# Substitutions in a minibinder against a Blautia winged helix-turn-helix transcriptional regulator

The target is a winged helix-turn-helix transcriptional regulator from Blautia.

Target sequence: MSNRKTEVVCPLIFANRIIGGKWKMRILWHIIHGENRFGILKKCIPEISEKVLYTNLRELEEEGILHKEVVKEQKPAIVFYHLNEEYMEIKEILCAICKLAKRHADKNGEPIQEDTYQKVRYCTEGPDCV

Starting minibinder sequence: PKLNVKLKKLSDEDDDSLLVVIEVNGDYDYHIDSEDEEEVLEKLKEFFEEKQAKQILKGFKKLLKSGKKSITFYVN

Here is the predicted structure of the unmutated complex.
């Protein structure tokens, strides 16, 4: 039965708030690799709508996964999204997920396609992720 | 410095909540998600000079009144 905030649930249910849904893993991957302004993210993931991108970023920020850095030394200010320090292991988790997904796709003959606007490749090209 | 500003109301399939993106010289890193003028102005002042923030607020109010999906203007 549903309970207050103190009821114990499976940790993987909480994982959905971090990396769940259609977009969060791709958003986090790009942020971790320096593609971390809203406009750049939209270019990296062109099929996401601007409203859905905004909503996902807000959710990640509200959960404490991301924070905004506002560079106020100039106007208009530059706004960056950053992964909060206590979640830095997400990079290694996403790298492992990419490698697993690549092996699965190869086994099934499914093509892997990189995002169209990018400075960073998925972790499919070596033992270490960049 | 003069800014070329476009305010664009974003719509999505099942979401009627207000979201306006602020495009500045081709960059669209800023958003308005409230109709509370004081809250909007304070958030805009985080990103813009106060004079510019007030002009953007004026444009936002005009956009909402007009029923149009976007409005483009210059601010100083």
């Amino acid at each position: 039965m549903s309970n207050r905030k103190t009821e114990v649930v499976c940790p993987l249910i909480f994982a959905n708030r971090i990396i769940g849904g259609k977009w969060k893993m791709r958003i986090l991957w790009h942020i971790i690799h320096g593609e971390n302004r809203f406009g750049i993210l939209k270019k990296c993931i062109p099929e996401i709508s601007e409203k859905v991108l905004y909503t996902n970023l807000r959710e990640l920020e509200e959960e404490g996964i991301l924070h905004k850095e506002v560079v106020k030394e100039q106007k208009p200010a530059i706004v960056f999204y950053h992964l909060n320090e206590e979640y830095m292991e997400i990079k290694e988790i996403l790298c492992a997920i990419c490698k697993l997904a690549k092996r699965h796709a190869d086994k099934n003959g499914e093509p892997i396609q990189e995002d169209t606007y990018q400075k960073v490749r998925y972790c499919t090209e070596g033992p270490d992720c960049v | 410095p003069k800014l070329n500003v476009k305010l664009k109301k974003l719509s999505d399939e099942d979401d009627d909540s207000l979201l306006v993106v602020i495009e500045v010289n081709g960059d669209y890193d800023y958003h308005i998600d409230s109709e509370d003028e004081e809250e909007v102005l304070e958030k805009l002042k985080e990103f813009f000079e106060e004079k510019q923030a007030k002009q953007i607020l004026k444009g936002f109010k005009k956009l909402l009144k007009s029923g149009k999906k976007s409005i483009t203007f210059y601010v100083n």

Every structure and binding outcome described here is a computational prediction, not a measurement.

## 1. Positions 30 and 31

The starting binder serves as the template, the best design so far, and receives Y to F at position 30 and H to V at position 31. In this strand, Y30 rests against target P76, A77 and V79 and hydrogen-bonds to the A77 backbone, while H31 contacts target F38 and Y54.

The modelled interaction gets weaker. F30 keeps the packing but has no hydroxyl for the hydrogen bond, and the smaller V31 reaches only Y54. Either loss could be responsible.

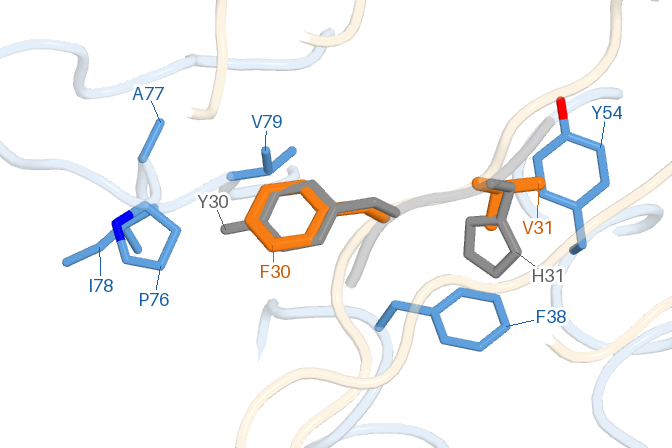
Y to F at position 30 and H to V at position 31 near target F38, Y54 and A77, with old side chains gray, new ones orange and target residues blue. Dashes in these pictures mark polar contacts in a single prediction; the description keeps to bonds found in a majority of the models.

## 2. Positions 10, 24 and 29

This design combines L to V at position 10, V to F at position 24 and D to N at position 29. L10 contacts target E50 and K51, and V24 grazes target P76. D29 forms a salt bridge with target R37 and hydrogen-bonds to the backbone of F38 and G39.

The calculation disfavors the combination. F24 gains packing against P76, but V10 loses K51, and the uncharged N29 keeps its hydrogen bonds without the salt bridge. The losses apparently outweigh the gain.

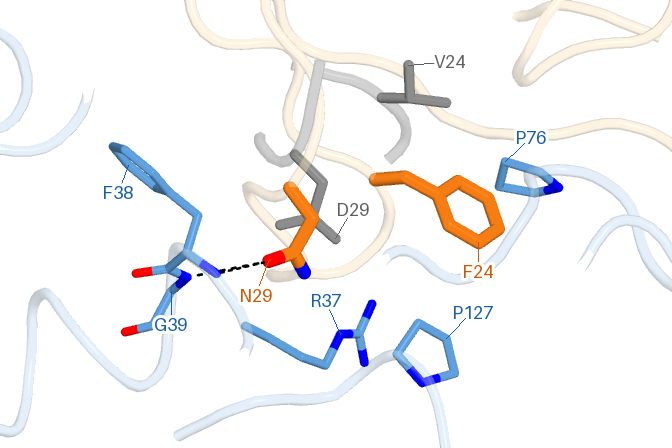
D to N at position 29 and V to F at position 24, with target R37, F38, G39 and P76.

## 3. Positions 35, 47 and 49

The substitutions are E to D at position 35, F to Y at position 47 and E to T at position 49. E35 has no persistent target contact. The helical F47 lies against target V70, A77 and V79 and pairs backbones with A77, while E49 touches target K75.

The set is predicted to be beneficial and enters the template. Each new residue has the same contacts as its predecessor, leaving the gain unexplained.

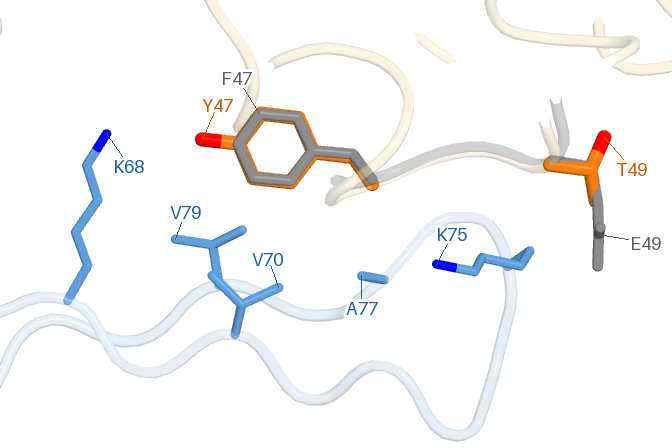
F to Y at position 47 and E to T at position 49, with target K68, V70, K75, A77 and V79.

## 4. Positions 19, 30 and 47

Here the binder takes L to K at position 19, Y to L at position 30 and Y to R at position 47. L19 contacts target K51 and Y54, and the tyrosines share the target surface around A77 and V79.

The design is strongly disfavored by the calculation, which finds no reliable binding arrangement. Removing two rings from a nonpolar patch while adding positive charge near target lysines is a plausible cause.

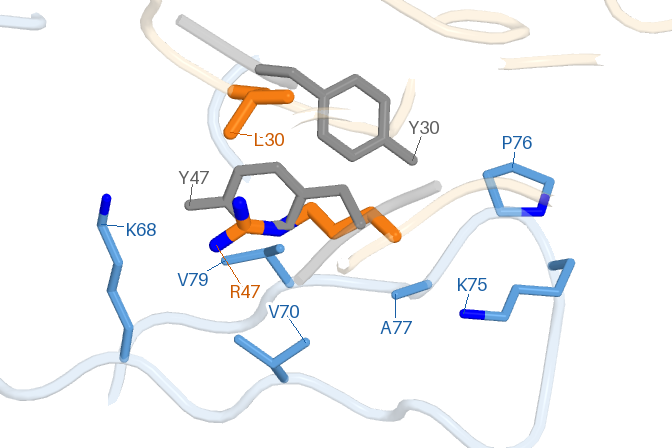
Y to R at position 47 and Y to L at position 30, with target K68, V70, P76, A77 and V79.

## 5. Positions 28, 31 and 46

Y to W at position 28 accompanies H to A at position 31 and E to W at position 46. Y28, in a loop, touches target F38, G39 and K42. H31 contacts target F38 and Y54, and the backbone of E46 hydrogen-bonds to target K75.

The modelled interaction gets much weaker. W28 shifts to F38 and E50, A31 loses F38, and W46 adds contact with target K72. Binder D15 and D29 also lose hydrogen bonds, suggesting that the altered bulk disturbs the wider fit.

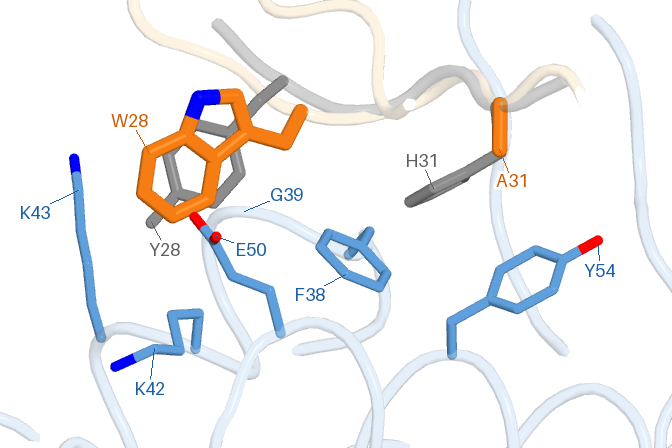
Y to W at position 28 and H to A at position 31, with target F38, G39, K42, E50 and Y54.

## 6. Positions 3, 33 and 47

This design carries L to I at position 3, D to Y at position 33 and Y to M at position 47. L3 touches target P76, D33 hydrogen-bonds to target Y54, and Y47 covers target V70, A77 and V79.

The substitutions are predicted to be highly deleterious, and the binder cannot be placed with confidence. A tyrosine may crowd Y54, or flexible methionine may be a poor replacement for a ring.

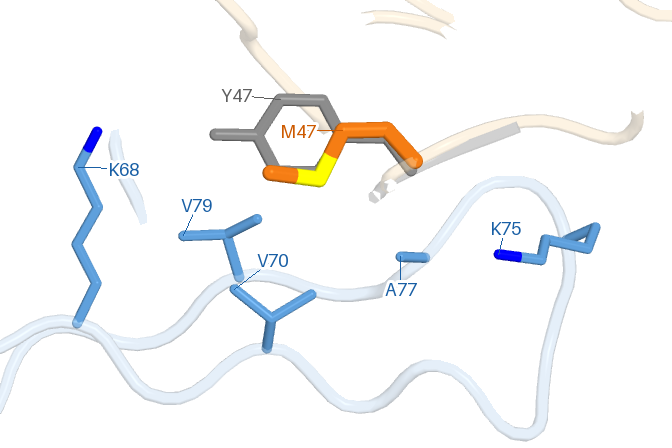
Y to M at position 47, with target V70, A77 and V79.

## 7. Positions 2, 4 and 28

The binder receives K to S at position 2, N to F at position 4 and Y to P at position 28. Of the old residues, only Y28 has lasting contacts, with target F38, G39 and K42.

The calculation favors this design, which becomes the template. P28 touches only G39, while S2 and F4 remain unengaged. Proline may stiffen the loop, but the contacts do not explain the gain, and the other substitutions could contribute.

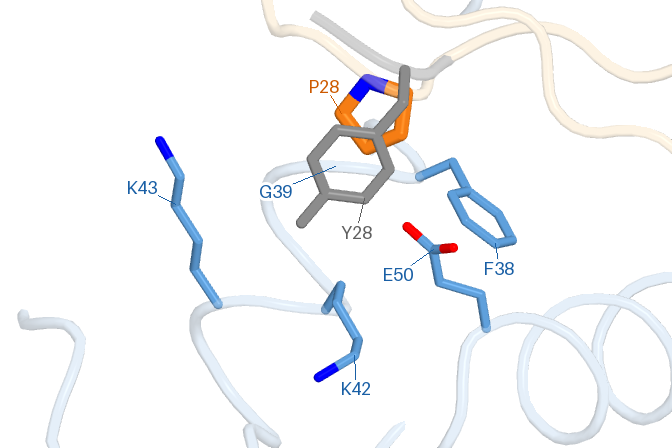
Y to P at position 28, with target F38, G39 and K42.

## 8. Positions 16, 29 and 33

Three loop aspartates are replaced: D to G at position 16, D to I at position 29 and D to S at position 33. D16 brushes target K51, D29 bonds to target R37 and the G39 backbone, and D33 hydrogen-bonds to target Y54.

A much weaker modelled interaction results. G16 makes no lasting contact, I29 only skims target F38, and S33 only skims Y54. Binder D15 and S17 also lose their backbone bonds to K51. The accumulated loss of polar contacts is the likely cause.

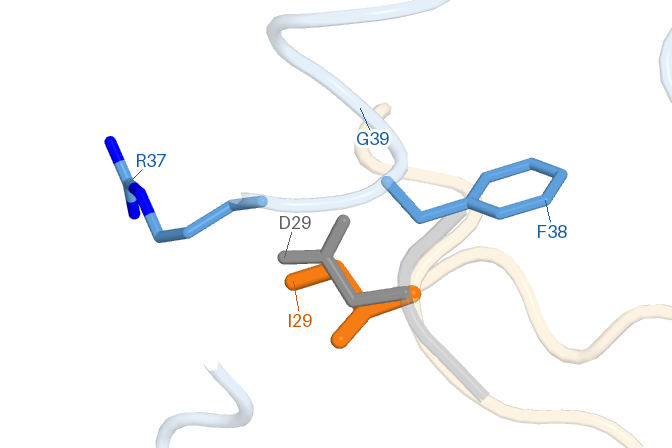
D to I at position 29, with target R37, F38 and G39.

## 9. Positions 19, 28 and 29

The substitutions are L to E at position 19, P to E at position 28 and D to N at position 29. L19 lies against target K51 and Y54, P28 touches target G39, and D29 bonds to target R37 and G39.

This combination is strongly disfavored by the calculation. E19 and E28 form salt bridges with target R58 and R37, respectively, but N29 merely touches target F38. Position 19 loses K51, as do binder D15 and S17. Exposed salt bridges seem to be poor compensation for these contacts.

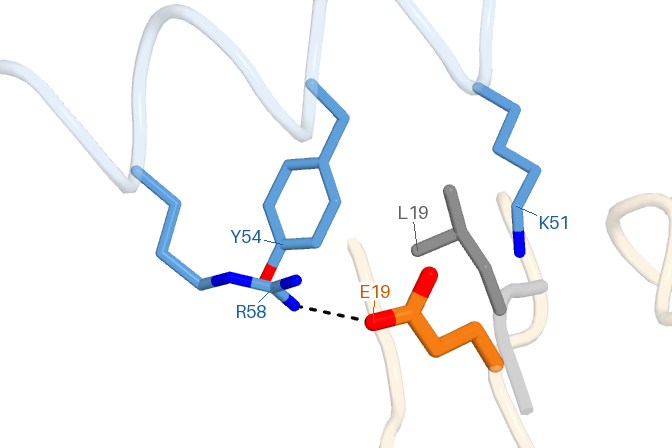
L to E at position 19, with target K51, Y54 and R58.

## 10. Positions 21 and 34

V to G at position 21 is paired with S to T at position 34. V21, in a strand, lightly touches target E50, while S34 has no stable target contact.

The modelled interaction gets stronger, and both substitutions join the template. Their own contacts are unchanged, but binder H31 gains a hydrogen bond to E50, Y47 gains one to target K68, and E46 reaches target V70. Binder E23 also no longer sits close to the like-charged E50. Removing the valine side chain may let the binder settle better, although T34 could play a part.

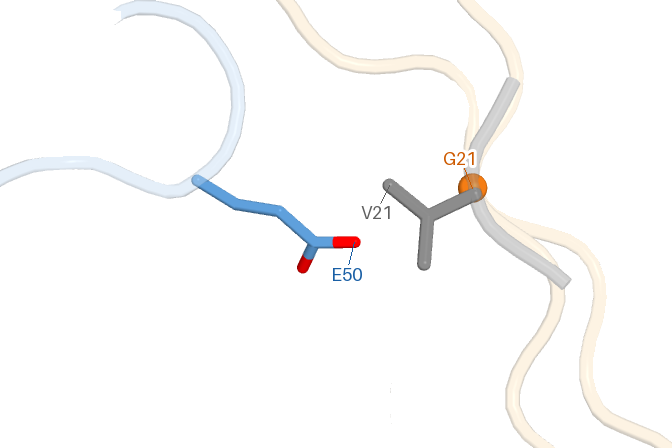
V to G at position 21, with target E50.

## 11. Positions 11, 15 and 47

This design introduces S to D at position 11, D to Y at position 15 and Y to R at position 47. S11 grazes target K51, which D15 holds through a salt bridge and a backbone hydrogen bond. Y47 bonds to target K68 and A77 and covers V70 and V79.

The predicted effect is highly deleterious. D11 still only grazes K51, and Y15 touches it without either bond. R47 keeps its packing but puts positive charge beside K68, so both target lysines probably face less suitable partners.

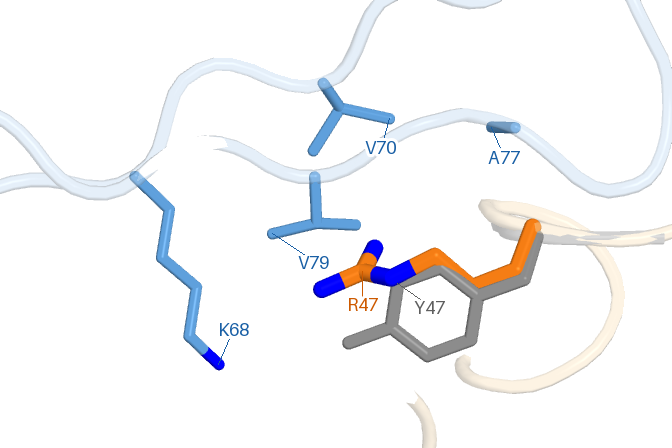
Y to R at position 47, with target K68, V70, A77 and V79.

## 12. Positions 28, 31 and 47

The binder takes P to Y at position 28, H to L at position 31 and Y to F at position 47. P28 touches target G39. H31 lies among target F38, E50 and Y54 and hydrogen-bonds to E50, while Y47 hydrogen-bonds to target K68.

The design is disfavored by the calculation. Y28 gains contact with F38 and E50 and a backbone bond to G39. However, L31 and F47 cannot make side-chain hydrogen bonds, and those to E50 and K68 disappear, which may explain the decline.

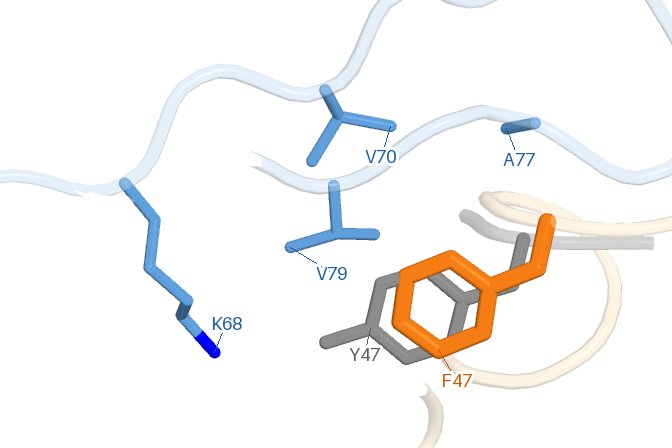
Y to F at position 47, with target K68, V70, A77 and V79.

## 13. Positions 19, 30 and 48

L to F at position 19 is combined with Y to R at position 30 and F to Y at position 48. L19 contacts target K51 and Y54, Y30 contacts target P76, A77 and V79, and F48 rests against P76.

The calculation strongly disfavors this design and yields no dependable complex. Arginine may suit the nonpolar patch poorly, though the other substitutions cannot be excluded.

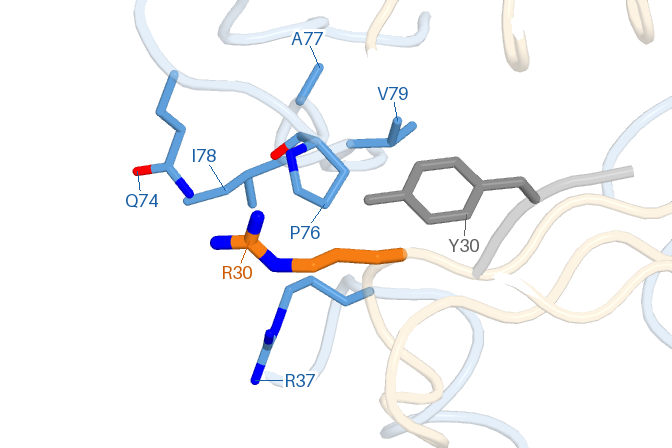
Y to R at position 30, overlaid on the template's pose, with target P76, A77 and V79.

## 14. Positions 28 and 47

P to Y at position 28 and Y to F at position 47 now appear with H31 intact. In the template, P28 touches target G39 and Y47 hydrogen-bonds to target K68.

The pair is predicted to be deleterious, so a decline does not require leucine at position 31. Y28 contacts target F38, G39 and K42, but F47 lacks the K68 bond, and binder K8 loses its salt bridge to target E50. The missing hydroxyl, the missing proline or both may be responsible.

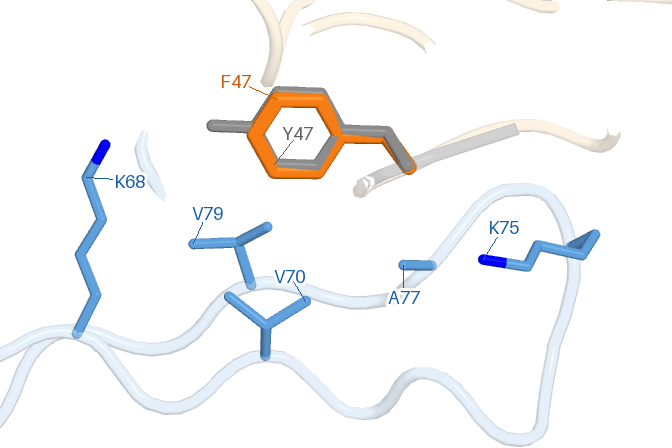
Y to F at position 47, with target K68, V70, K75, A77 and V79.

## 15. Positions 10, 17 and 31

The substitutions are L to Y at position 10, S to W at position 17 and H to N at position 31. L10 touches target E50 and K51, the S17 backbone bonds to K51, and H31 hydrogen-bonds to E50.

The modelled interaction weakens. Y10 gains a hydrogen bond to E50, and W17 spreads over target K51, Y54 and R58. Yet N31 loses E50, and the backbone bonds from binder positions 15 and 17 to K51 disappear. The larger rings seem to displace existing contacts.

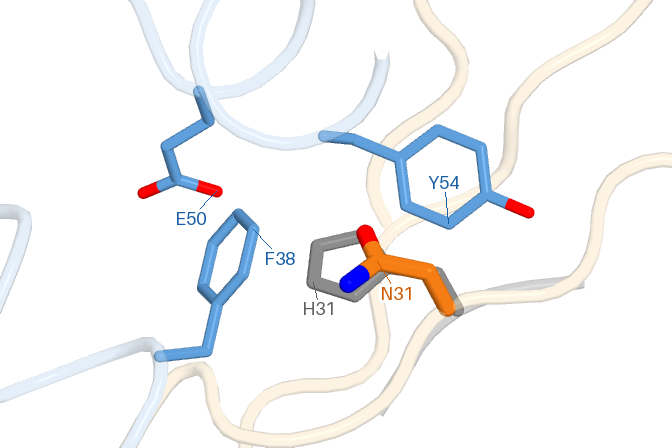
H to N at position 31, with target F38, E50 and Y54.

## 16. Positions 12, 29 and 46

This design has D to E at position 12, D to N at position 29 and E to D at position 46. D12 skims target S49, K51 and V52. D29 bonds to the target G39 backbone, no longer pairing with R37, and E46 contacts target V70 and K75.

The set is predicted to be roughly neutral and is not carried forward. E12 disengages, N29 preserves the G39 bond, and D46 trades V70 for a salt bridge with target K72. That gain may offset the loss of the backbone bonds from binder D15 and S17 to K51.

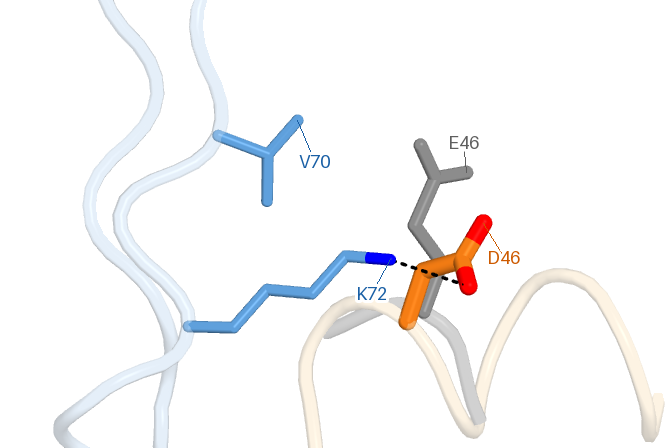
E to D at position 46, with target V70 and K72.

## 17. Positions 8 and 30

K to N at position 8 accompanies Y to M at position 30. K8 forms a salt bridge with target E50, while Y30 covers target P76 and V79 and hydrogen-bonds to the A77 backbone.

The calculation disfavors the pair. N8 has no lasting contact, and M30 only brushes P76 and A77. Losing the charge pair and the tyrosine's contacts probably accounts for the result.

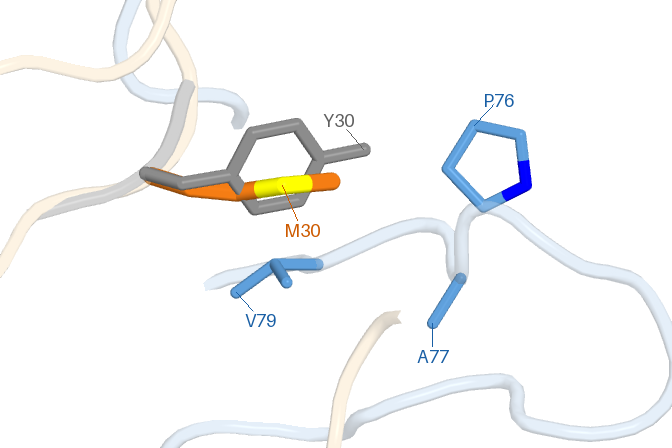
Y to M at position 30, with target P76, A77 and V79.

## What the predictions favor against this target

The best binder is design 10, which also carries the substitutions of designs 3 and 7. Its interface is confidently modelled, and it is strongly favored over the start by the calculation.

Final sequence: PSLFVKLKKLSDEDDDSLLVGIEVNGDPDYHIDTDDEEEVLEKLKEYFTEKQAKQILKGFKKLLKSGKKSITFYVN

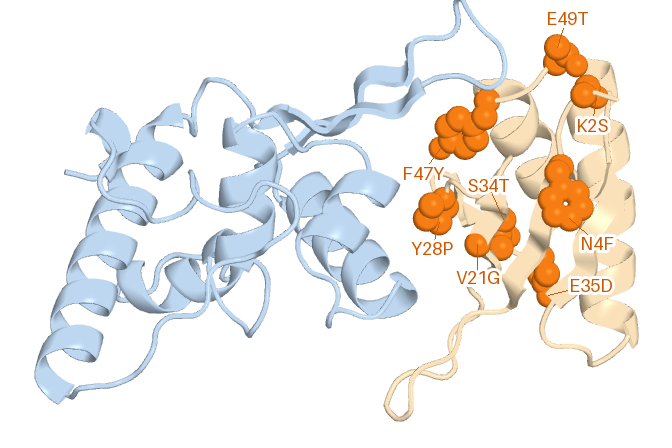
The final complex, with the target pale blue, the binder pale orange and side chains that differ from the start as orange spheres.

At the target patch formed by V70, P76, A77 and V79, the predictions favor tyrosines at binder positions 30 and 47. Their rings cover nonpolar surface, while their hydroxyls bond to the A77 backbone and K68, respectively. Binder L3 and F48 add packing against P76.

Around target E50, K51 and Y54, the favored binder supplies K8 and H31 as polar partners for E50, D15 as a countercharge to K51, and D33 as a hydrogen-bond partner for Y54. Leucines at positions 10 and 19 provide packing. At target G39, the favored arrangement is a compact P28 beside a hydrogen-bonding residue at position 29, where asparagine can be tolerated. Glycine at position 21 accompanies a better modelled fit.

The predictions argue against arginine at binder position 30 or 47, charge at position 19, larger rings at positions 15 and 17, and stripping several loop aspartates at once. Because every design combines substitutions, these preferences remain inferences about individual positions.